# Side-chain swaps in a minibinder against Peptidase M15

The target is Peptidase M15.

Target sequence: MAVKTYSLAKDGNKKLSEHFRVKEFACRDGSDIVLIDTKLIDILEKIRVYYGLPVKITSGYRTVSYNKSVGGASASYHIKGMAADIVVTGKTPRDMCLRGINLGIKGVGIYTWGIHVDTRTVPKLWYQVKSGASYIYVPMLANIPAGLFNNTL

Starting binder: MSKKELIKILARMLTSPLAGKPEKVRKKVYEEIVKIVKKSVDKGELDAEKIWKKWLKLLKKYGVEASKVMSEEFAKELKEAFKKVLKDLQ

Every structure and every effect on binding described here comes from computational prediction, and none is measured.

## Step 1: Met13 to Lys

Swapping the binder's Met13 to Lys ranks far lower than the start. Met13, in helix 1, rests against the target's Val138, and with lysine the binder has no reliable placement. The likely cost is a charge pressed against a nonpolar side chain. The start remains the running best.

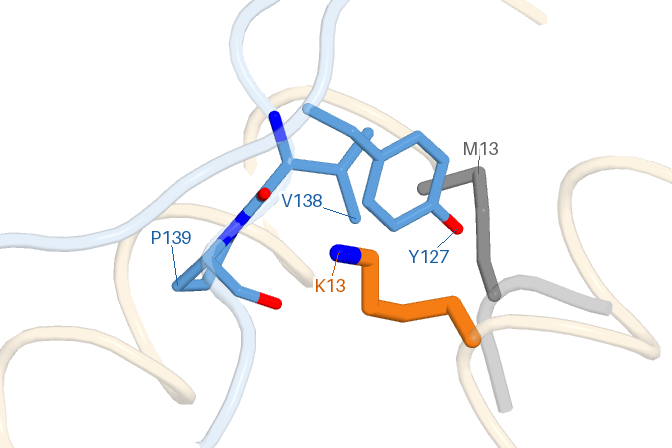
Met13 to Lys, overlaid on the earlier pose, with the old side chain gray, the new one orange, and target Tyr127, Val138 and Pro139 blue. Throughout, dashed lines are the polar contacts of just the one model drawn; the text follows the consensus of the predictions, so the two can differ.

## Step 2: Glu77 to Leu

With Glu77 to Leu, the design ranks far lower, and the swap is dropped. From helix 4, Glu77 forms a salt bridge with target Lys124 and lies against target Pro139. Leucine cannot pair with the lysine, which may be why the predicted complex becomes uncertain.

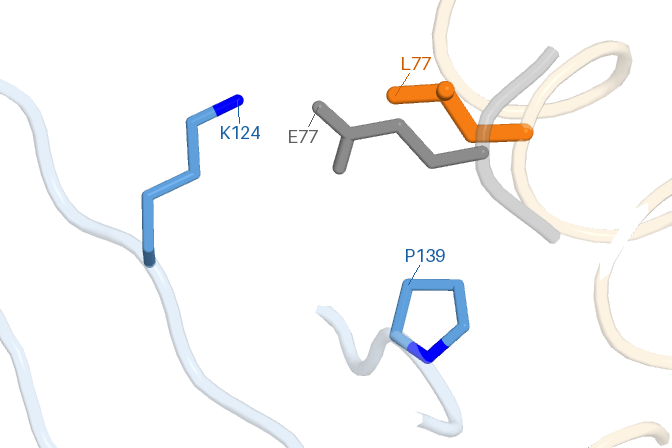
Glu77 to Leu beside target Lys124 and Pro139.

## Step 3: Ser16 to Ile

Ser16 to Ile ranks higher and becomes the running best. The helix 1 serine only grazes target Tyr127, whereas isoleucine settles against target Met140 and Leu141. Covering these hydrophobic residues appears to outweigh the contacts lost elsewhere, between the binder's Ile9, Ala81 and Lys84 and the target's Val129, Val138 and Ile136, respectively.

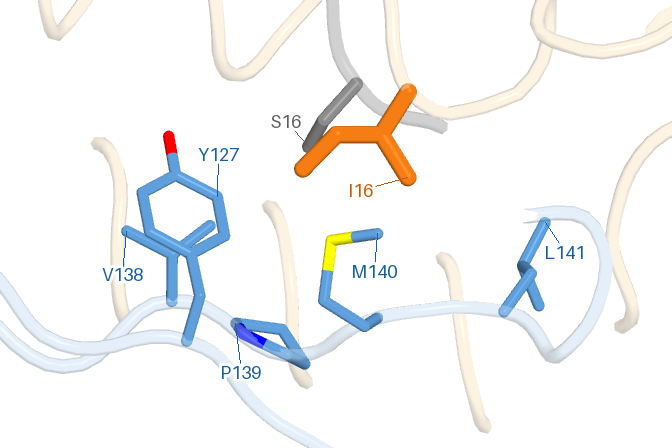
Ser16 to Ile with target Tyr127, Met140 and Leu141.

## Step 4: Met1 to Glu, Ile9 to Arg, Glu23 to Asp, Glu77 to Gln

Together these swaps rank far lower than the running best and are set aside. In the running best, Met1 touches target Ser131, Ile9 meets target Ile136, and Glu77 lies on target Pro139, while Glu23 has no lasting partner. The variant finds no dependable fit. A charge at nonpolar position 9 or the lost acid at 77 could be responsible, but the effects cannot be separated.

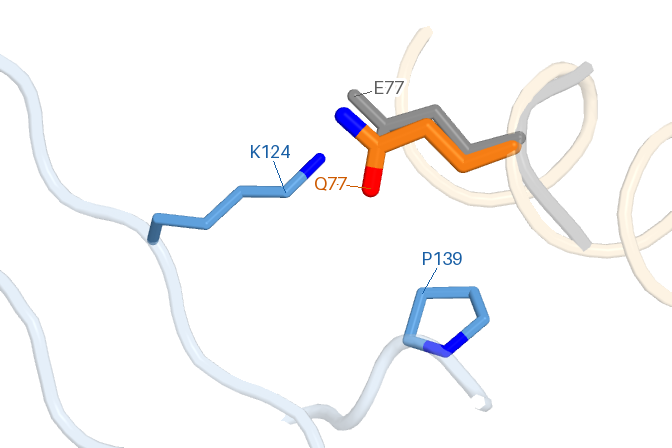
Glu77 to Gln, overlaid on the earlier pose, near target Lys124 and Pro139.

## Step 5: Met1 to Gln, Met13 to Leu, Thr15 to Phe, Leu78 to Phe

This combination ranks far lower, leaving the running best unchanged. Met1, Met13 and Leu78 contact the target's Ser131, Val138 and Pro139, respectively, and Thr15 makes no consistent contact. Although positions 13 and 78 stay hydrophobic, the variant cannot be placed with confidence. Shape may matter there, since leucine branches where methionine does not and phenylalanine adds bulk, though the other swaps could also be the cause.

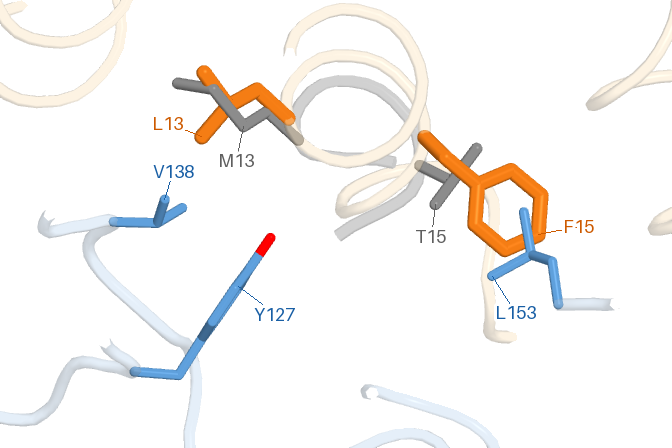
Met13 to Leu and Thr15 to Phe, overlaid on the earlier pose, with target Tyr127, Val138 and Leu153.

## Step 6: Ile9 to Leu, Pro17 to Ala, Ala19 to Ile, Glu23 to Lys

The design carrying these swaps ranks far lower and is not kept. Beforehand, Ile9 meets target Ile136, Pro17 brushes target Leu141, Ala19 sits against target Asn143 and Pro145, and Glu23 has no steady contact. Afterwards the docking is uncertain. Removing proline might loosen the binder's loop, or a branched isoleucine might fit poorly at 19, but the contacts do not single out a cause.

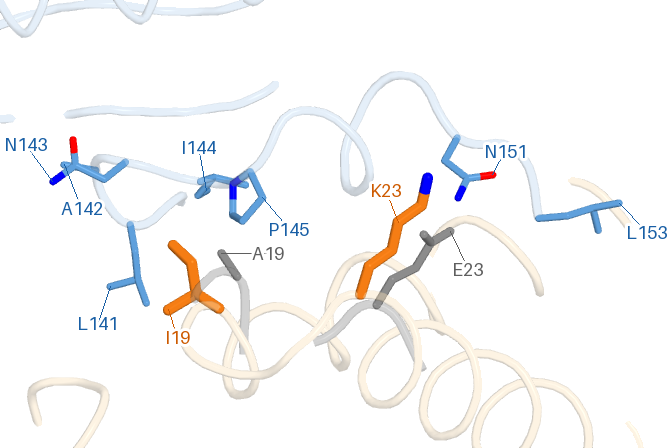
Ala19 to Ile and Glu23 to Lys, with target residues including Asn143, Pro145 and Leu153.

## Step 7: Leu6 to Ala, Ile16 to Ser, Pro17 to Ala, Phe74 to Val

These swaps rank far lower, so Ile16 stays. Leu6 and Pro17 only skim the target, but Ile16 and Phe74 both cover its Met140 and Leu141, and Phe74 also reaches its Pro139. Shrinking both probably strips much of the cover from this hydrophobic patch, and no trustworthy arrangement emerges.

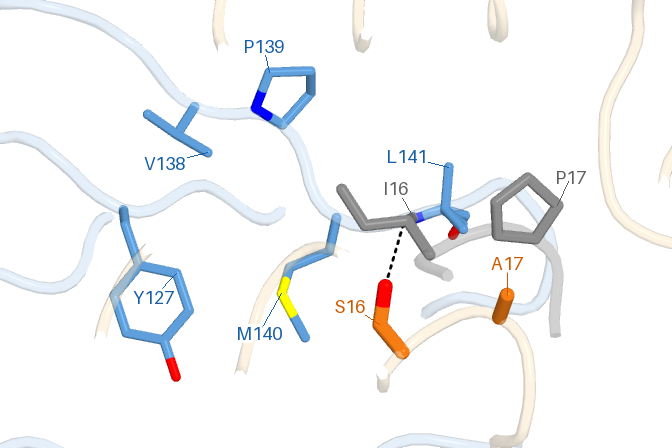
Ile16 to Ser and Pro17 to Ala near target Tyr127 and Val138 through Leu141.

## Step 8: Arg12 to Thr

Arg12 to Thr ranks lower and is not carried forward. The helix 1 arginine lightly touches target Tyr127, Leu148 and Leu153, while threonine makes a firmer contact with Leu148. The contacts lost in step 3 return, but the binder's Ile16 parts from target Leu141. That loss may matter more than the gains, so a wider spread of contacts is no guarantee of a higher rank.

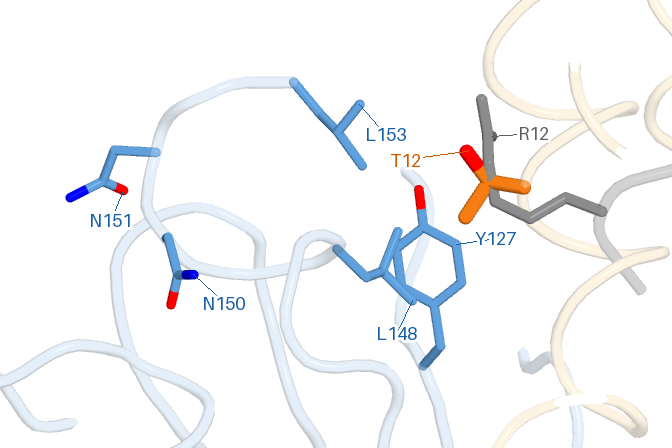
Arg12 to Thr with target Tyr127, Leu148 and Leu153.

## Step 9: Ala19 to Tyr

Changing Ala19 to Tyr ranks higher, and Tyr19 joins Ile16 in the running best. From the loop after helix 1, alanine reaches only target Asn143 and Pro145. Tyrosine keeps both and adds the target's Met140, Ile144 and Leu148, suggesting that a broad ring suits this largely nonpolar loop. The binder also shifts, and its Ile9, Ala81 and Lys84 regain their starting contacts, which may contribute.

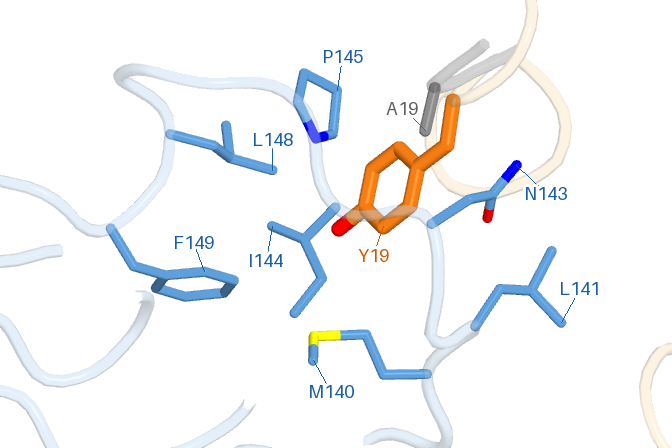
Ala19 to Tyr among target Met140, Asn143, Ile144, Pro145 and Leu148.

## Step 10: Arg12 to His, Gly20 to Asp, Leu78 to Lys, Asp88 to Pro

Against the new running best, this set ranks far lower and is discarded. Arg12 and Gly20 have only glancing contacts, whereas Leu78 leans on target Pro139 and Asp88 hydrogen-bonds to target Ser131. The variant's position is unresolved. Plausible causes include the charge at 78 and a proline that could disturb the end of helix 4.

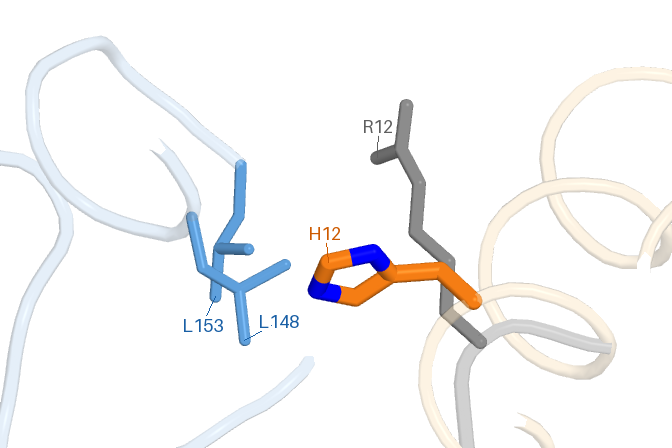
Arg12 to His, overlaid on the earlier pose, near target Leu148 and Leu153.

## Step 11: Arg26 to Met, Leu78 to Asp, Lys84 to Phe, Asp88 to Asn

The resulting design ranks far lower, and none of its swaps is kept. Arg26, Leu78 and Lys84 lie against the target's Pro145, Pro139 and Ile136, respectively, and Asp88 bonds to its Ser131. No convincing complex is predicted after the change. Aspartate facing a nonpolar proline ring is a reasonable suspect, although it is not tested alone.

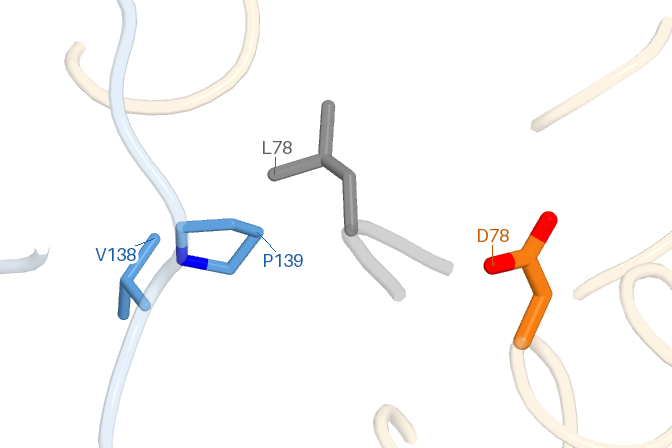
Leu78 to Asp, overlaid on the earlier pose, beside target Val138 and Pro139.

## Step 12: Phe74 to Asp

On its own, Phe74 to Asp ranks far lower, so phenylalanine stays. Its ring extends from helix 4 across target Pro139, Met140 and Leu141. Aspartate is smaller and costly to remove from water, which probably explains why the binder no longer has a well-defined seat.

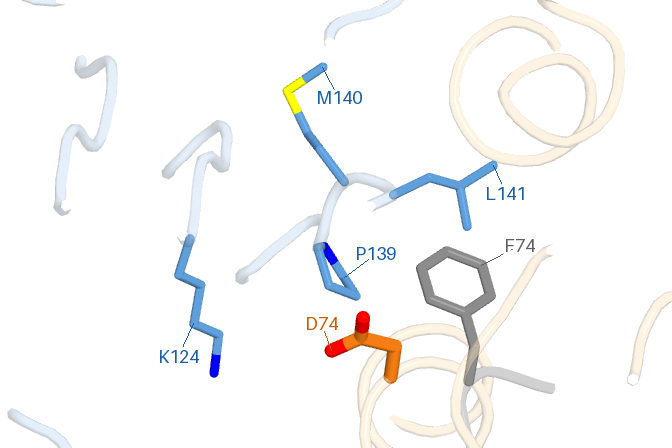
Phe74 to Asp with target Lys124, Pro139, Met140 and Leu141.

## Step 13: Glu77 to Arg

Glu77 to Arg ranks far lower and is dropped. Glutamate pairs with target Lys124 and touches target Pro139, whereas arginine would bring like charges together and leaves the placement in doubt. Since neutral leucine also ranks far lower here, losing the acid may be enough, even without repulsion.

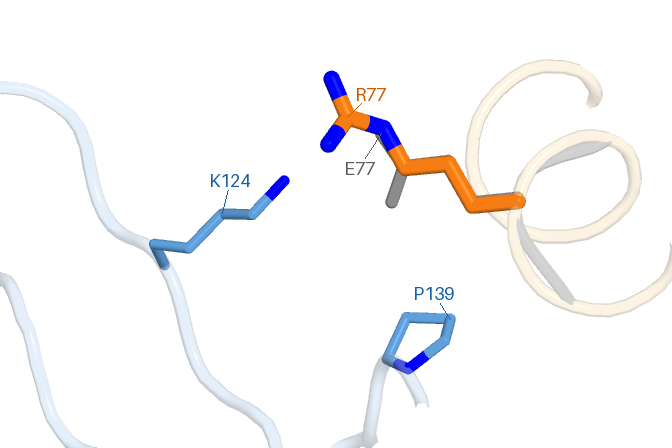
Glu77 to Arg, overlaid on the earlier pose, beside target Lys124 and Pro139.

## Step 14: Ile9 to Leu, Arg12 to Phe, Tyr19 to Phe, Gln90 to Lys

This group ranks far higher, and all of it enters the running best. Where Arg12 merely grazes target Leu153, Phe12 lies against target Met140 and Phe149. Phe19 keeps the tyrosine's partners, so those contacts do not seem to need the hydroxyl. Position 9 moves from target Val129 to Ile136, and position 90 still has no stable contact.

Elsewhere, the binder's Met1 gains target Val129 and Ser131, and its Ala81 trades target Val138 for Pro139. Its Lys84 leaves target Ile136, and its Asp88 loses the hydrogen bond to target Ser131. The new aromatic packing at 12 is an appealing explanation for the rise, but no variant isolates it.

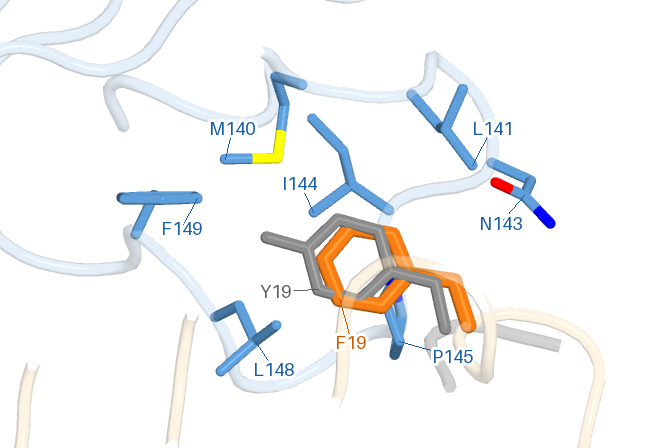
Tyr19 to Phe among target Met140, Asn143, Ile144, Pro145 and Leu148.

## Step 15: Leu78 to Gln

With Leu78 to Gln, the design ranks far lower, and leucine is retained. Leu78 sits on target Pro139, and a polar amide of similar size leaves no credible bound arrangement. This points to a need for nonpolar packing, in line with the sets containing lysine or aspartate here. The set containing phenylalanine hints that size matters too.

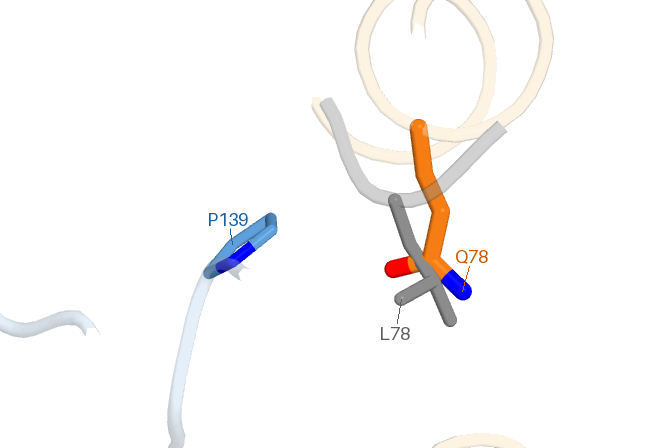
Leu78 to Gln, overlaid on the earlier pose, next to target Pro139.

## The overall best and what the target favors

The best design comes from step 14 and carries Ile9 to Leu, Arg12 to Phe, Ser16 to Ile, Ala19 to Phe and Gln90 to Lys. It ranks far higher than the start, and its interface is predicted with confidence.

Final binder: MSKKELIKLLAFMLTIPLFGKPEKVRKKVYEEIVKIVKKSVDKGELDAEKIWKKWLKLLKKYGVEASKVMSEEFAKELKEAFKKVLKDLK

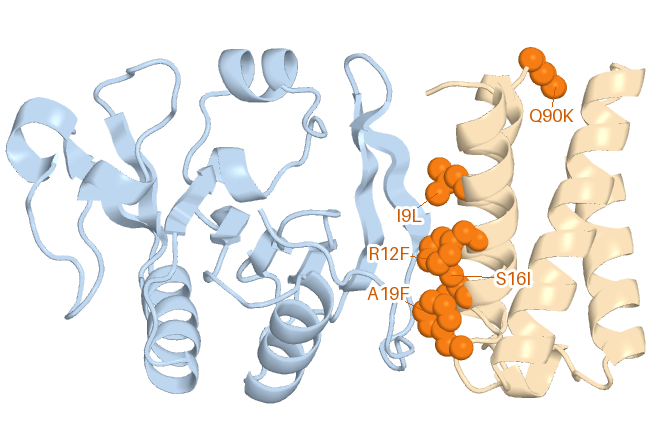
The final complex, with the target pale blue, the binder pale orange and the side chains that differ from the start as orange spheres.

The predictions favor hydrophobic cover over the target's stretch from Val138 to Phe149. On the binder, that means Met13 against target Val138, Leu78 and Ala81 against target Pro139, and Phe74 and Ile16 over target Met140 and Leu141. An aromatic ring at binder position 19 spans the adjoining target loop. Phe12 and Leu9 also pack against the target, though their support comes only from a combined swap.

The polar contact most worth keeping appears to be the salt bridge from binder Glu77 to target Lys124, whereas the best design does without the Asp88 hydrogen bond. The predictions disfavor a charge at binder position 13 or 74, a polar side chain at 78, and loss of the acid at 77. Even hydrophobic replacements at 13, 74 and 78 deserve caution, since they appear only in combinations that rank far lower.